# Reading mutations against an OmpA-like domain

The target is the OmpA-like domain-containing protein from Acinetobacter, and the binder is an 84-residue minibinder.

Target sequence: MKKLILLVSSAVIFTACTQQPVKTVATGPVVKTLPYLKELQQGIAIYFKNNSTQITDQDLVYVGAAAEILLSNPRAVLYVTGHTDSTGNAAVNKRVSMQRANTVKTRLITQYNVSPNQVIAEGAASAQPIADNSTAEGRAKNRRVTLALKLN

Starting binder sequence: MTVKELFEKLKEEAKEEGYEIVDSSLNEKKEAFNIILKDKKTGEYMFKNYKIGLVGPQLFEVDLESEEEAYKLYKKFEEFYKNQ

Modelled complex:
């Protein structure tokens, strides 16, 4: 393990601290205001437009928040799990759910410069419903990606 | 199975499934590889990356519409391994 380094606001501080990025003058724990940290740690569902892999504009906020946390915490890992509703066959649902998760991972890597090692993409197919698959409304809720943050 | 054996196996399987290997790279020291595939029938692209991550081996696969998108991912993963 190389030197452990961590960090602080973008304020210009010329403190000669060992191995860490810029720090505040306080010596105690730095309390960071990271939007949606608690929700991300508990797991949050994000949704797609129609039958696509486009994330809704509202839910892109959670992807951006996850990216900021991952960039600030090199040991943190984000679990990205894709889900389908129960329509279609098992092989298709596995592939679609995995592709949904990988679309989110791709955005984190290419647009937010998140380390590829910090994002675990998985496909759960239709195995983990959160709503009634017999209704159109329930199926729409099941067509989702779950973001679950683990701080280490 | 070694990362080299897996790399060669995945490339061979892709060819049997009707893909063209557009580009690939193997890093045995980092136990990682990248592969860009093109489906000969549809013209669609796929990017594959394998690495040893924080929680063990990870295979990342994504379908893409263009070679440009595939190379964007390819270069990001290559840059990541350079900076480790």
């Amino acid at each position: 393990m190389k030197k452990l380094i961590l960090l602080v606001s973008s304020a210009v501080i010329f403190t000669a601290c060992t191995q860490q990025p810029v720090k505040t003058v306080a010596t105690g724990p730095v309390v960071k205001t990271l939007p949606y940290l608690k929700e991300l740690q508990q797991g949050i569902a994000i949704y797609f437009k129609n039958n696509s892999t486009q994330i809704t504009d509202q839910d892109l906020v959670y992807v951006g928040a996850a990216a900021e946390i991952l960039l600030s915490n090199p040991r943190a890992v984000l679990y990205v799990t894709g889900h389908t509703d129960s329509t279609g066959n098992a092989a298709v649902n596995k592939r679609v759910s995995m592709q949904r998760a990988n679309t989110v991972k791709t955005r984190l890597i290419t647009q937010y410069n998140v380390s590829p090692n910090q994002v675990i993409a998985e496909g759960a197919a239709s195995a983990q419903p959160i709503a009634d698959n017999s209704t159109a409304e329930g199926r729409a809720k099941n067509r989702r990606v779950t973001l679950a943050l683990k701080l280490n | 199975m070694t990362v080299k054996e897996l790399f060669e196996k995945l490339k061979e399987e892709a060819k049997e499934e009707g893909y063209e290997i557009v580009d690939s790279s193997l890093n045995e020291k980092k136990e990682a590889f990248n592969i860009i595939l093109k489906d000969k029938k549809t013209g669609e692209y796929m990017f594959k990356n394998y690495k040893i991550g924080l929680v063990g081996p990870q295979l990342f696969e994504v379908d893409l519409e263009s070679e440009e998108e595939a190379y964007k991912l390819y270069k990001k993963f290559e840059e990541f391994y350079k900076n480790q």

Every structure and every binding effect below comes out of a computer model, so take each as a prediction and not as a measurement.

## 1. F77W

After F77W, the binder is predicted to bind much more loosely, so the baseline stays as it is. F77 sits on the binder's second helix, where its ring rests against the target's I109 and P116. With W77, the model no longer settles on a clear placement for the binder, so there are no new contacts to read. Both side chains are aromatic and largely nonpolar, so the likelier problem is size: tryptophan is bulkier, and this spot may not have room for it.

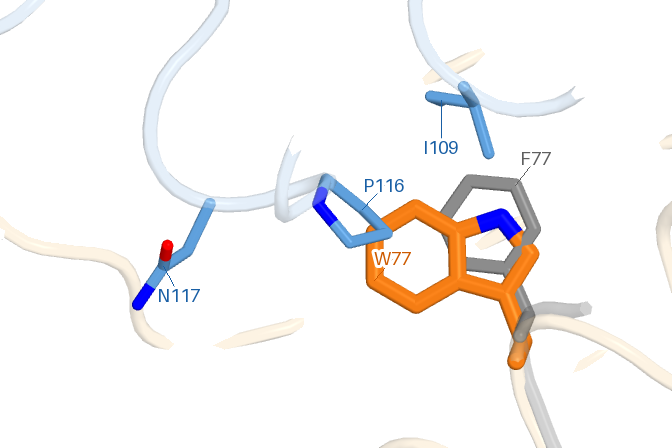
F77W in close-up, with the old side chain in gray, the new one in orange and target residues I109, P116 and N117 in blue. Throughout, dashed lines are the polar contacts of just the one model drawn; a bond that most other predictions lack is treated as absent in the text.

## 2. L73K

Relative to the running best, L73K is predicted to weaken the association with the target severely, and it is not kept. L73 is on the same binder helix, four positions before F77, and it lies against T106 and T110 on a target helix. With K73 the model finds no dependable way to dock the binder. A plausible reason is that lysine puts a positive charge where leucine offered a nonpolar surface, and neither threonine carries a charge to balance it.

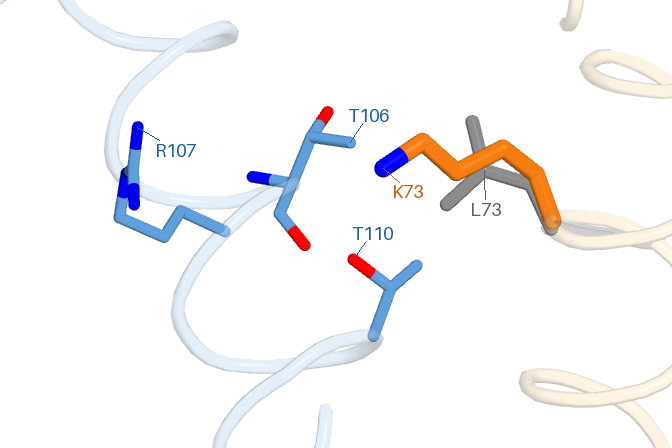
L73K, with the variant laid onto the earlier design's pose, beside target residues T106, R107 and T110.

## 3. V62M

Predicted affinity annotation (V62M): no real departure from the running best. The mutation is not carried forward. V62 is on the binder's fourth strand and touches the target's N102. M62 keeps that contact and adds T103 next to it. Elsewhere, the binder's F80 trades N117 for V114. Methionine is longer than valine but flexible and still nonpolar, which probably lets it fit without disturbing much. The extra contact brings no predicted gain.

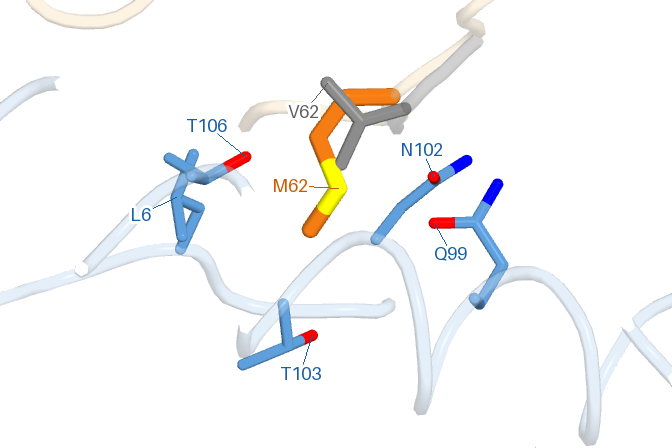
V62M in close-up, with target residues L6, Q99, N102, T103 and T106.

## 4. V62Y

After V62Y, the binder is predicted to bind much more loosely, and the baseline keeps its valine. This is the same strand position, facing the target's N102. Y62 leaves the model without a convincing placement. Set beside V62M, this suggests that added length is tolerable here but a bulky, rigid ring is not.

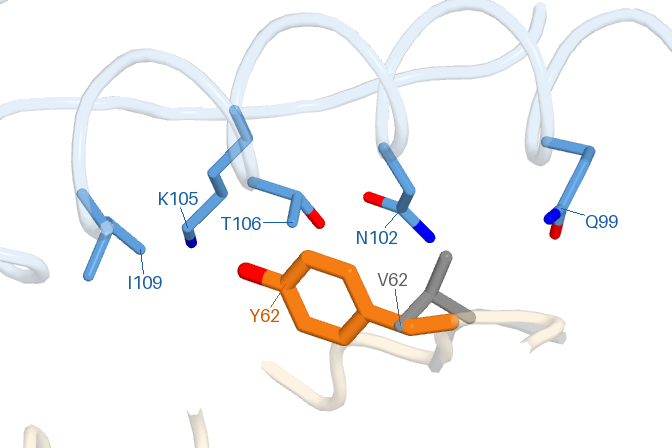
V62Y, with the variant laid onto the earlier design's pose, near target residues Q99, N102, K105, T106 and I109.

## 5. L73R

Relative to the running best, L73R is predicted to weaken the association with the target severely, so L73 stays. The leucine's contacts are again T106 and T110 on the target. With R73, as with K73, the docking becomes unreliable in the model. The two mutations share a long side chain with a positive charge, and the charge is the likeliest common fault in a place where leucine makes nonpolar contact.

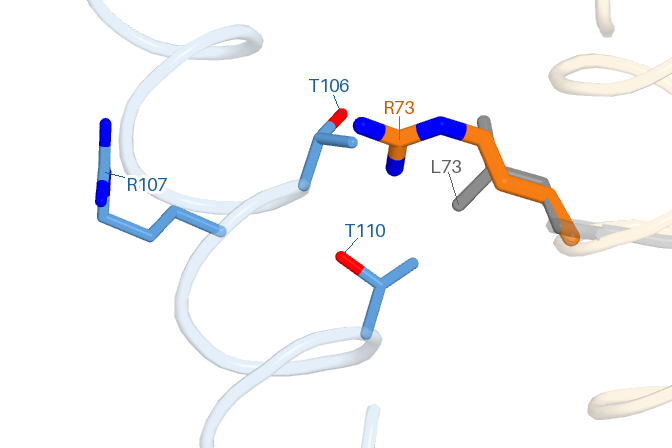
L73R, with the variant laid onto the earlier design's pose, beside target residues T106, R107 and T110.

## 6. F80Y

Predicted affinity annotation (F80Y): about level with the running best, and the mutation is not carried forward. F80 is near the end of the binder's second helix and lies against the target's P116 and N117. Y80 stays against N117 and gains a hydrogen bond to it, but its contact with P116 disappears. The polar gain and the nonpolar loss may roughly cancel.

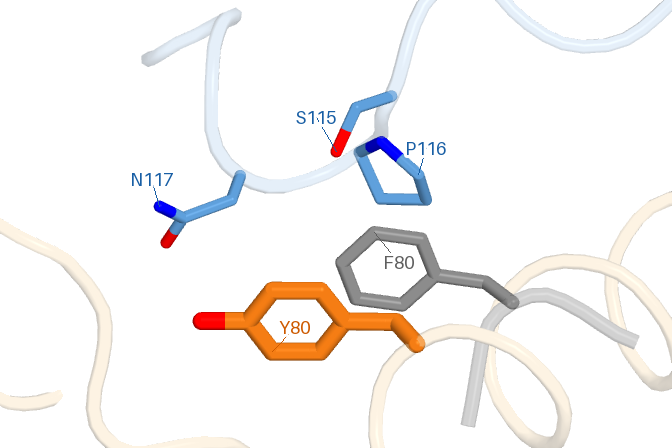
F80Y in close-up, with target residues S115, P116 and N117.

## 7. Y81A

After Y81A, the binder is predicted to bind more tightly, and this mutation joins the baseline. Y81 follows F80 on the helix but has no steady contact with the target, and neither does A81. What changes is the pose. The binder's L54 now reaches N117, while F80 gives up N117 for N113 and V114. Any benefit is therefore probably indirect: a much smaller side chain may let the binder settle differently. The contacts do not prove that.

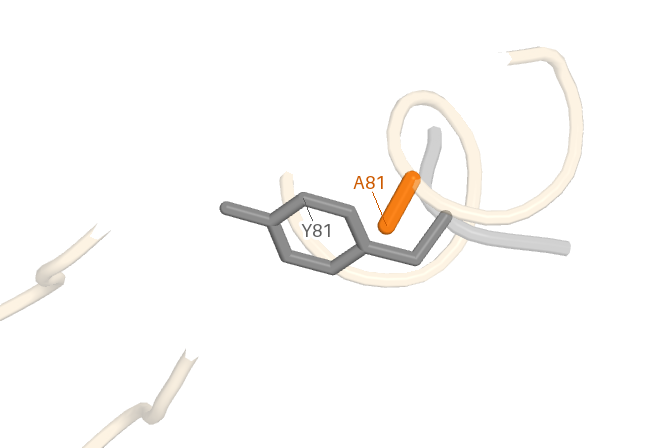
Y81A, with the old binder laid onto the new pose; no target residue is close enough to be drawn.

## 8. L64Y

Relative to the running best, which now carries A81, L64Y is predicted to weaken the association with the target severely. It is dropped. L64 is on the binder's fourth strand and has no steady contact with the target. With Y64, the model cannot place the binder with any assurance. Since L64 touches little to begin with, the contacts do not explain so large a drop.

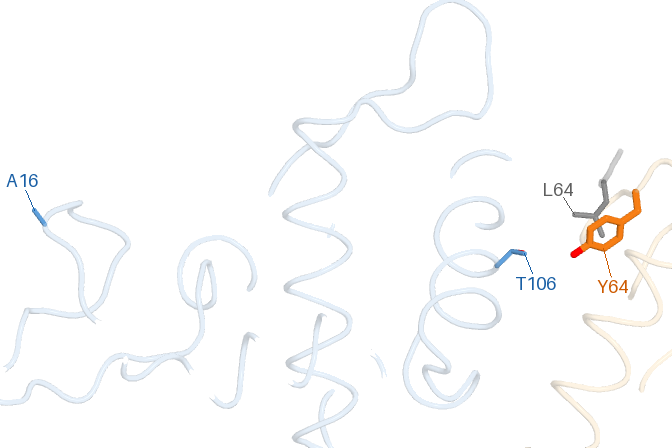
L64Y in close-up, with target residues A16 and T106.

## 9. E79K

Predicted affinity annotation (E79K): a large decline from the running best, so E79 remains. This glutamate is on the binder's second helix and only grazes the target's N113. The mutation reverses its charge from negative to positive, and the model loses a trustworthy placement. N113 is uncharged, so that one light contact gives no clear reason for the result.

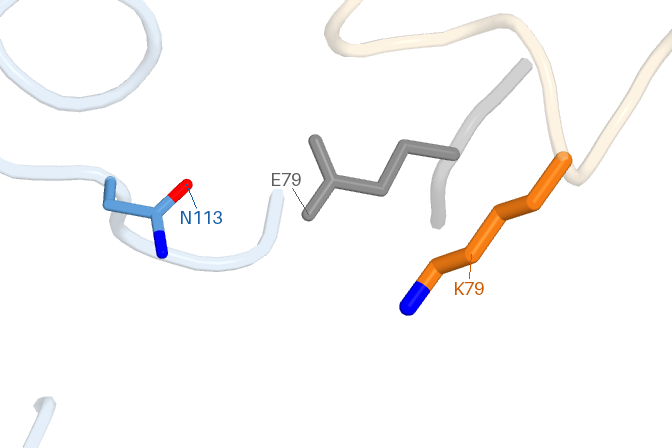
E79K, with the variant laid onto the earlier design's pose, beside target residue N113.

## 10. E65L

After E65L, the binder is predicted to bind much more loosely, and the baseline is unchanged. E65 is in a binder loop just after the fourth strand, without steady contact to the target. L65 swaps a charged side chain for a nonpolar one, and the predicted docking falls apart. No contact accounts for this. It is a reminder that a residue away from the interface is not automatically free to change.

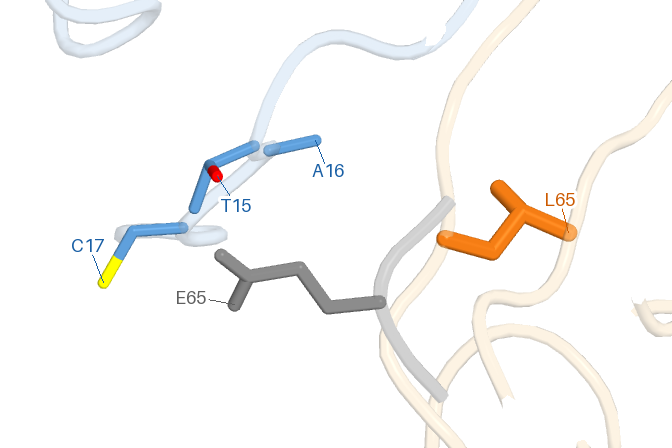
E65L, with the variant laid onto the earlier design's pose, near target residues T15, A16 and C17.

## 11. E44G and Y71R

Relative to the running best, E44G and Y71R together are predicted to strengthen the association with the target, and both are carried forward. E44 is on the binder's third strand and Y71 on its second helix. Neither residue has steady contact with the target, before or after. The pose shifts, though: the binder's D63 now sits against Q99, while L54 loses its firm contact with N117. The two mutations are never tried apart, so the gain cannot be assigned to either.

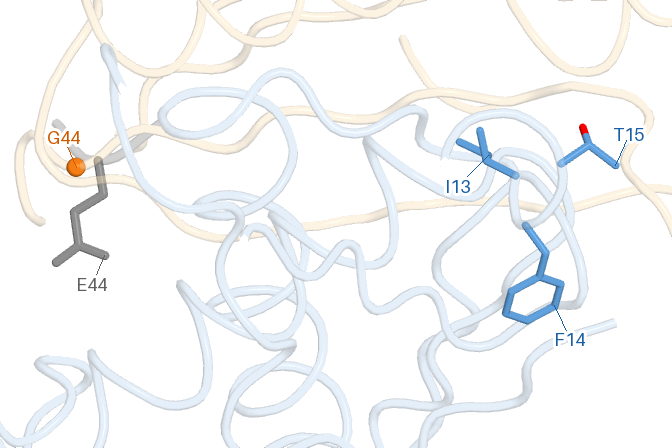
E44G in close-up, with target residues I13, F14 and T15.

## 12. F80W

Predicted affinity annotation (F80W): no clear departure from the running best, so F80 stays. In the current baseline, F80 touches the target's N113, V114, S115 and P116. W80 keeps P116, picks up N117 and leaves the other three. The pose moves too, bringing the binder's K51 against P116 and V55 against I120. As with F80Y, an aromatic ring is retained, which may be why the change is tolerated.

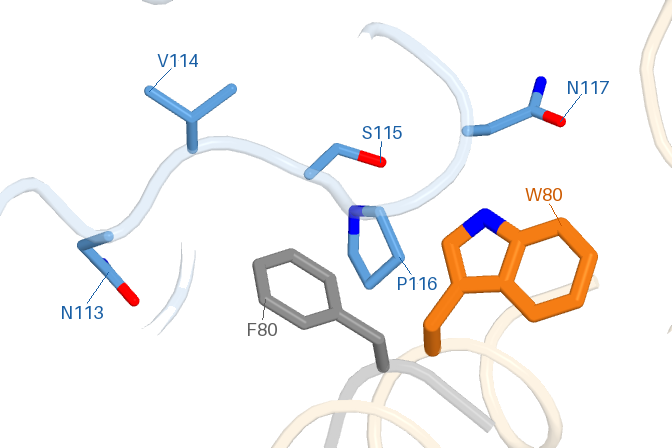
F80W in close-up, with target residues N113, V114, S115, P116 and N117.

## 13. K72S

After K72S, the binder is predicted to bind more loosely, and K72 is retained. K72 is on the binder's second helix, where its long side chain lies against the target's T110. S72 only just reaches that threonine, and the pose shifts. Serine is probably too short to cover the same surface.

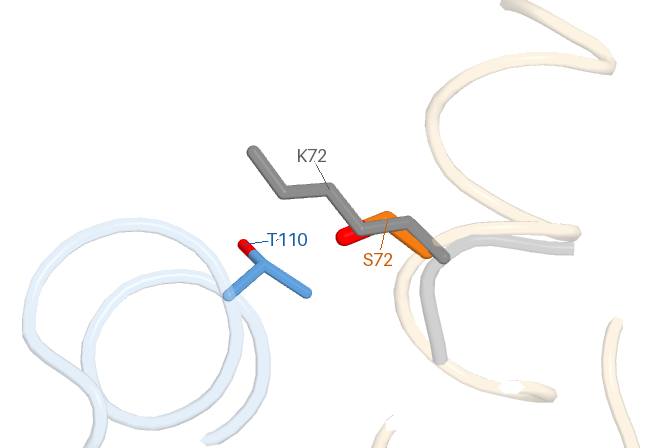
K72S in close-up, with target residue T110.

## 14. E61W and L64Y

Relative to the running best, E61W and L64Y together are predicted to weaken the association with the target, and neither is kept. On the binder's fourth strand, residue 61 holds its backbone hydrogen bond to N102 as either glutamate or tryptophan. Residue 64 only grazes T106 both before and after. The losses are next door: V62 leaves N102, and D63 loses both its backbone hydrogen bond and its packing with Q99. Two bulky aromatics may push this strand out of place, but the pair does not show which one matters more.

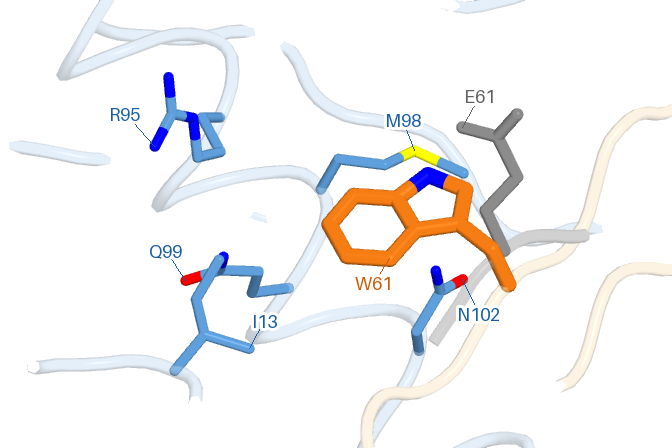
E61W, with the old binder laid onto the new pose, near target residues I13, R95, M98, Q99 and N102.

## 15. E61H

Predicted affinity annotation (E61H): a decline from the running best, and E61 stays. H61 keeps the backbone hydrogen bond to the target's N102, yet the pose shifts. The side chain changes from an acid to an aromatic ring that is mostly neutral, but no contact shows why that should cost binding.

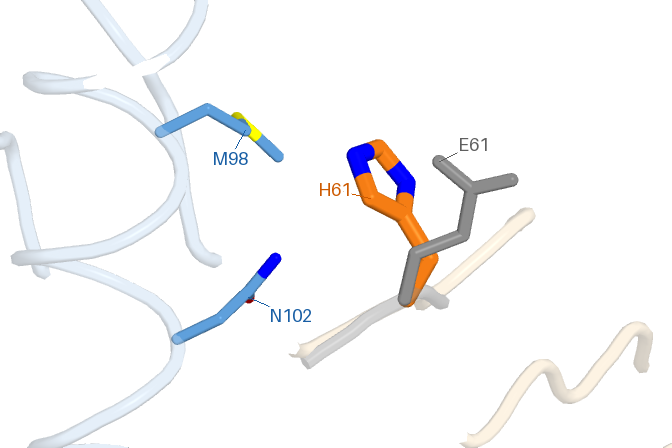
E61H in close-up, with target residues M98 and N102.

## 16. L54H and K72Y

After L54H and K72Y together, the binder is predicted to bind much more loosely, so the baseline keeps both original residues. L54, in a binder loop, grazes the target's N117, and H54 loses even that. On the second helix, Y72 still lies against T110, as K72 does. The pose shifts, and D63 again loses its backbone hydrogen bond and packing with Q99. That loss may contribute, but the blame cannot be divided between the two mutations.

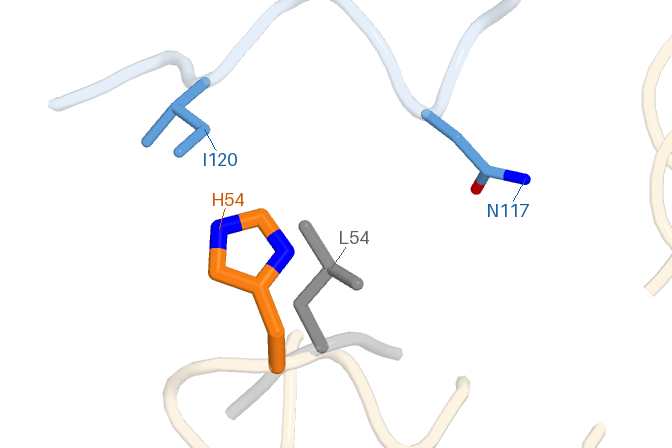
L54H in close-up, with target residues N117 and I120.

## 17. K51M

Relative to the running best, K51M is predicted to strengthen the association with the target greatly, and it enters the baseline. K51 is on the binder's third strand, where it forms a hydrogen bond to N117. M51 gives up that bond and lies against both P116 and N117. The pose shifts, L54 regains contact with N117, and F80 exchanges V114 and S115 for N117. A flexible nonpolar side chain likely suits P116 better than a charged one.

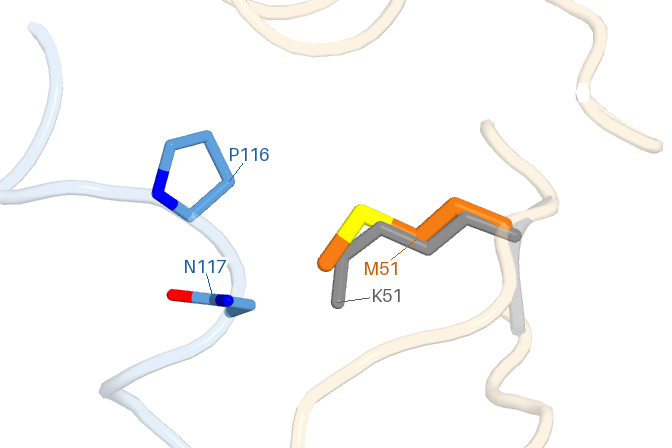
K51M, with the old binder laid onto the new pose, beside target residues P116 and N117.

## The final design

The overall best design carries E44G, K51M, Y71R and Y81A, and its predicted binding is far better than that of the starting binder.

Final binder sequence: MTVKELFEKLKEEAKEEGYEIVDSSLNEKKEAFNIILKDKKTGGYMFKNYMIGLVGPQLFEVDLESEEEARKLYKKFEEFAKNQ

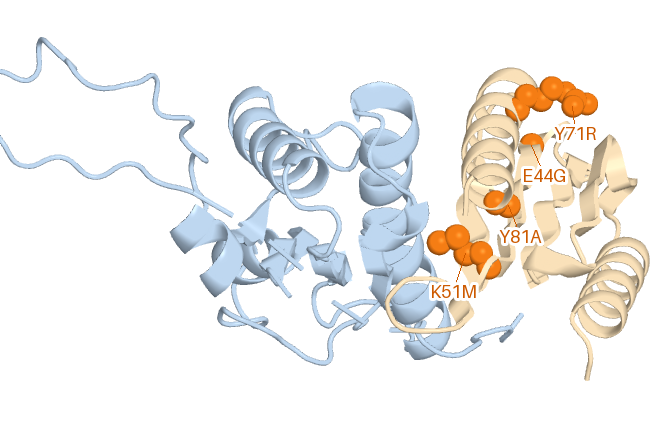
The whole final complex, with the target in pale blue, the binder in pale orange and the side chains that differ from the start as orange spheres.

## What this target wants from a binder

The predictions favor a nonpolar patch from the binder's second helix, set against the target's T106, I109, T110 and P116. L73 and F77 form its core. Position 73 calls for a nonpolar side chain, since both positively charged replacements fail badly, and position 77 favors phenylalanine over the larger tryptophan. Position 80 accepts any of the three aromatics tried; nothing else is tested there.

Around P116 and N117, methionine at position 51 is the clearest single predicted gain, with L54 and F80 alongside it. At position 72, a side chain long enough to cover T110 looks useful. Serine falls short, while tyrosine is tried only together with L54H, so its own effect is unknown.

On the fourth strand, position 62 wants something modest or flexible near N102, not tyrosine. At 61, glutamate is favored over histidine, though the contacts do not say why; tryptophan is tried only alongside L64Y. The backbone of D63 pairs with Q99, and that contact looks worth protecting. V55, F60 and K76 also touch the target, but no trial changes them.

Finally, be careful away from the interface. Y81A is predicted to help without touching the target, and so is the E44G and Y71R pair, whereas E65L and L64Y do serious predicted harm. Such positions are worth testing, but their contacts are a poor guide to the result.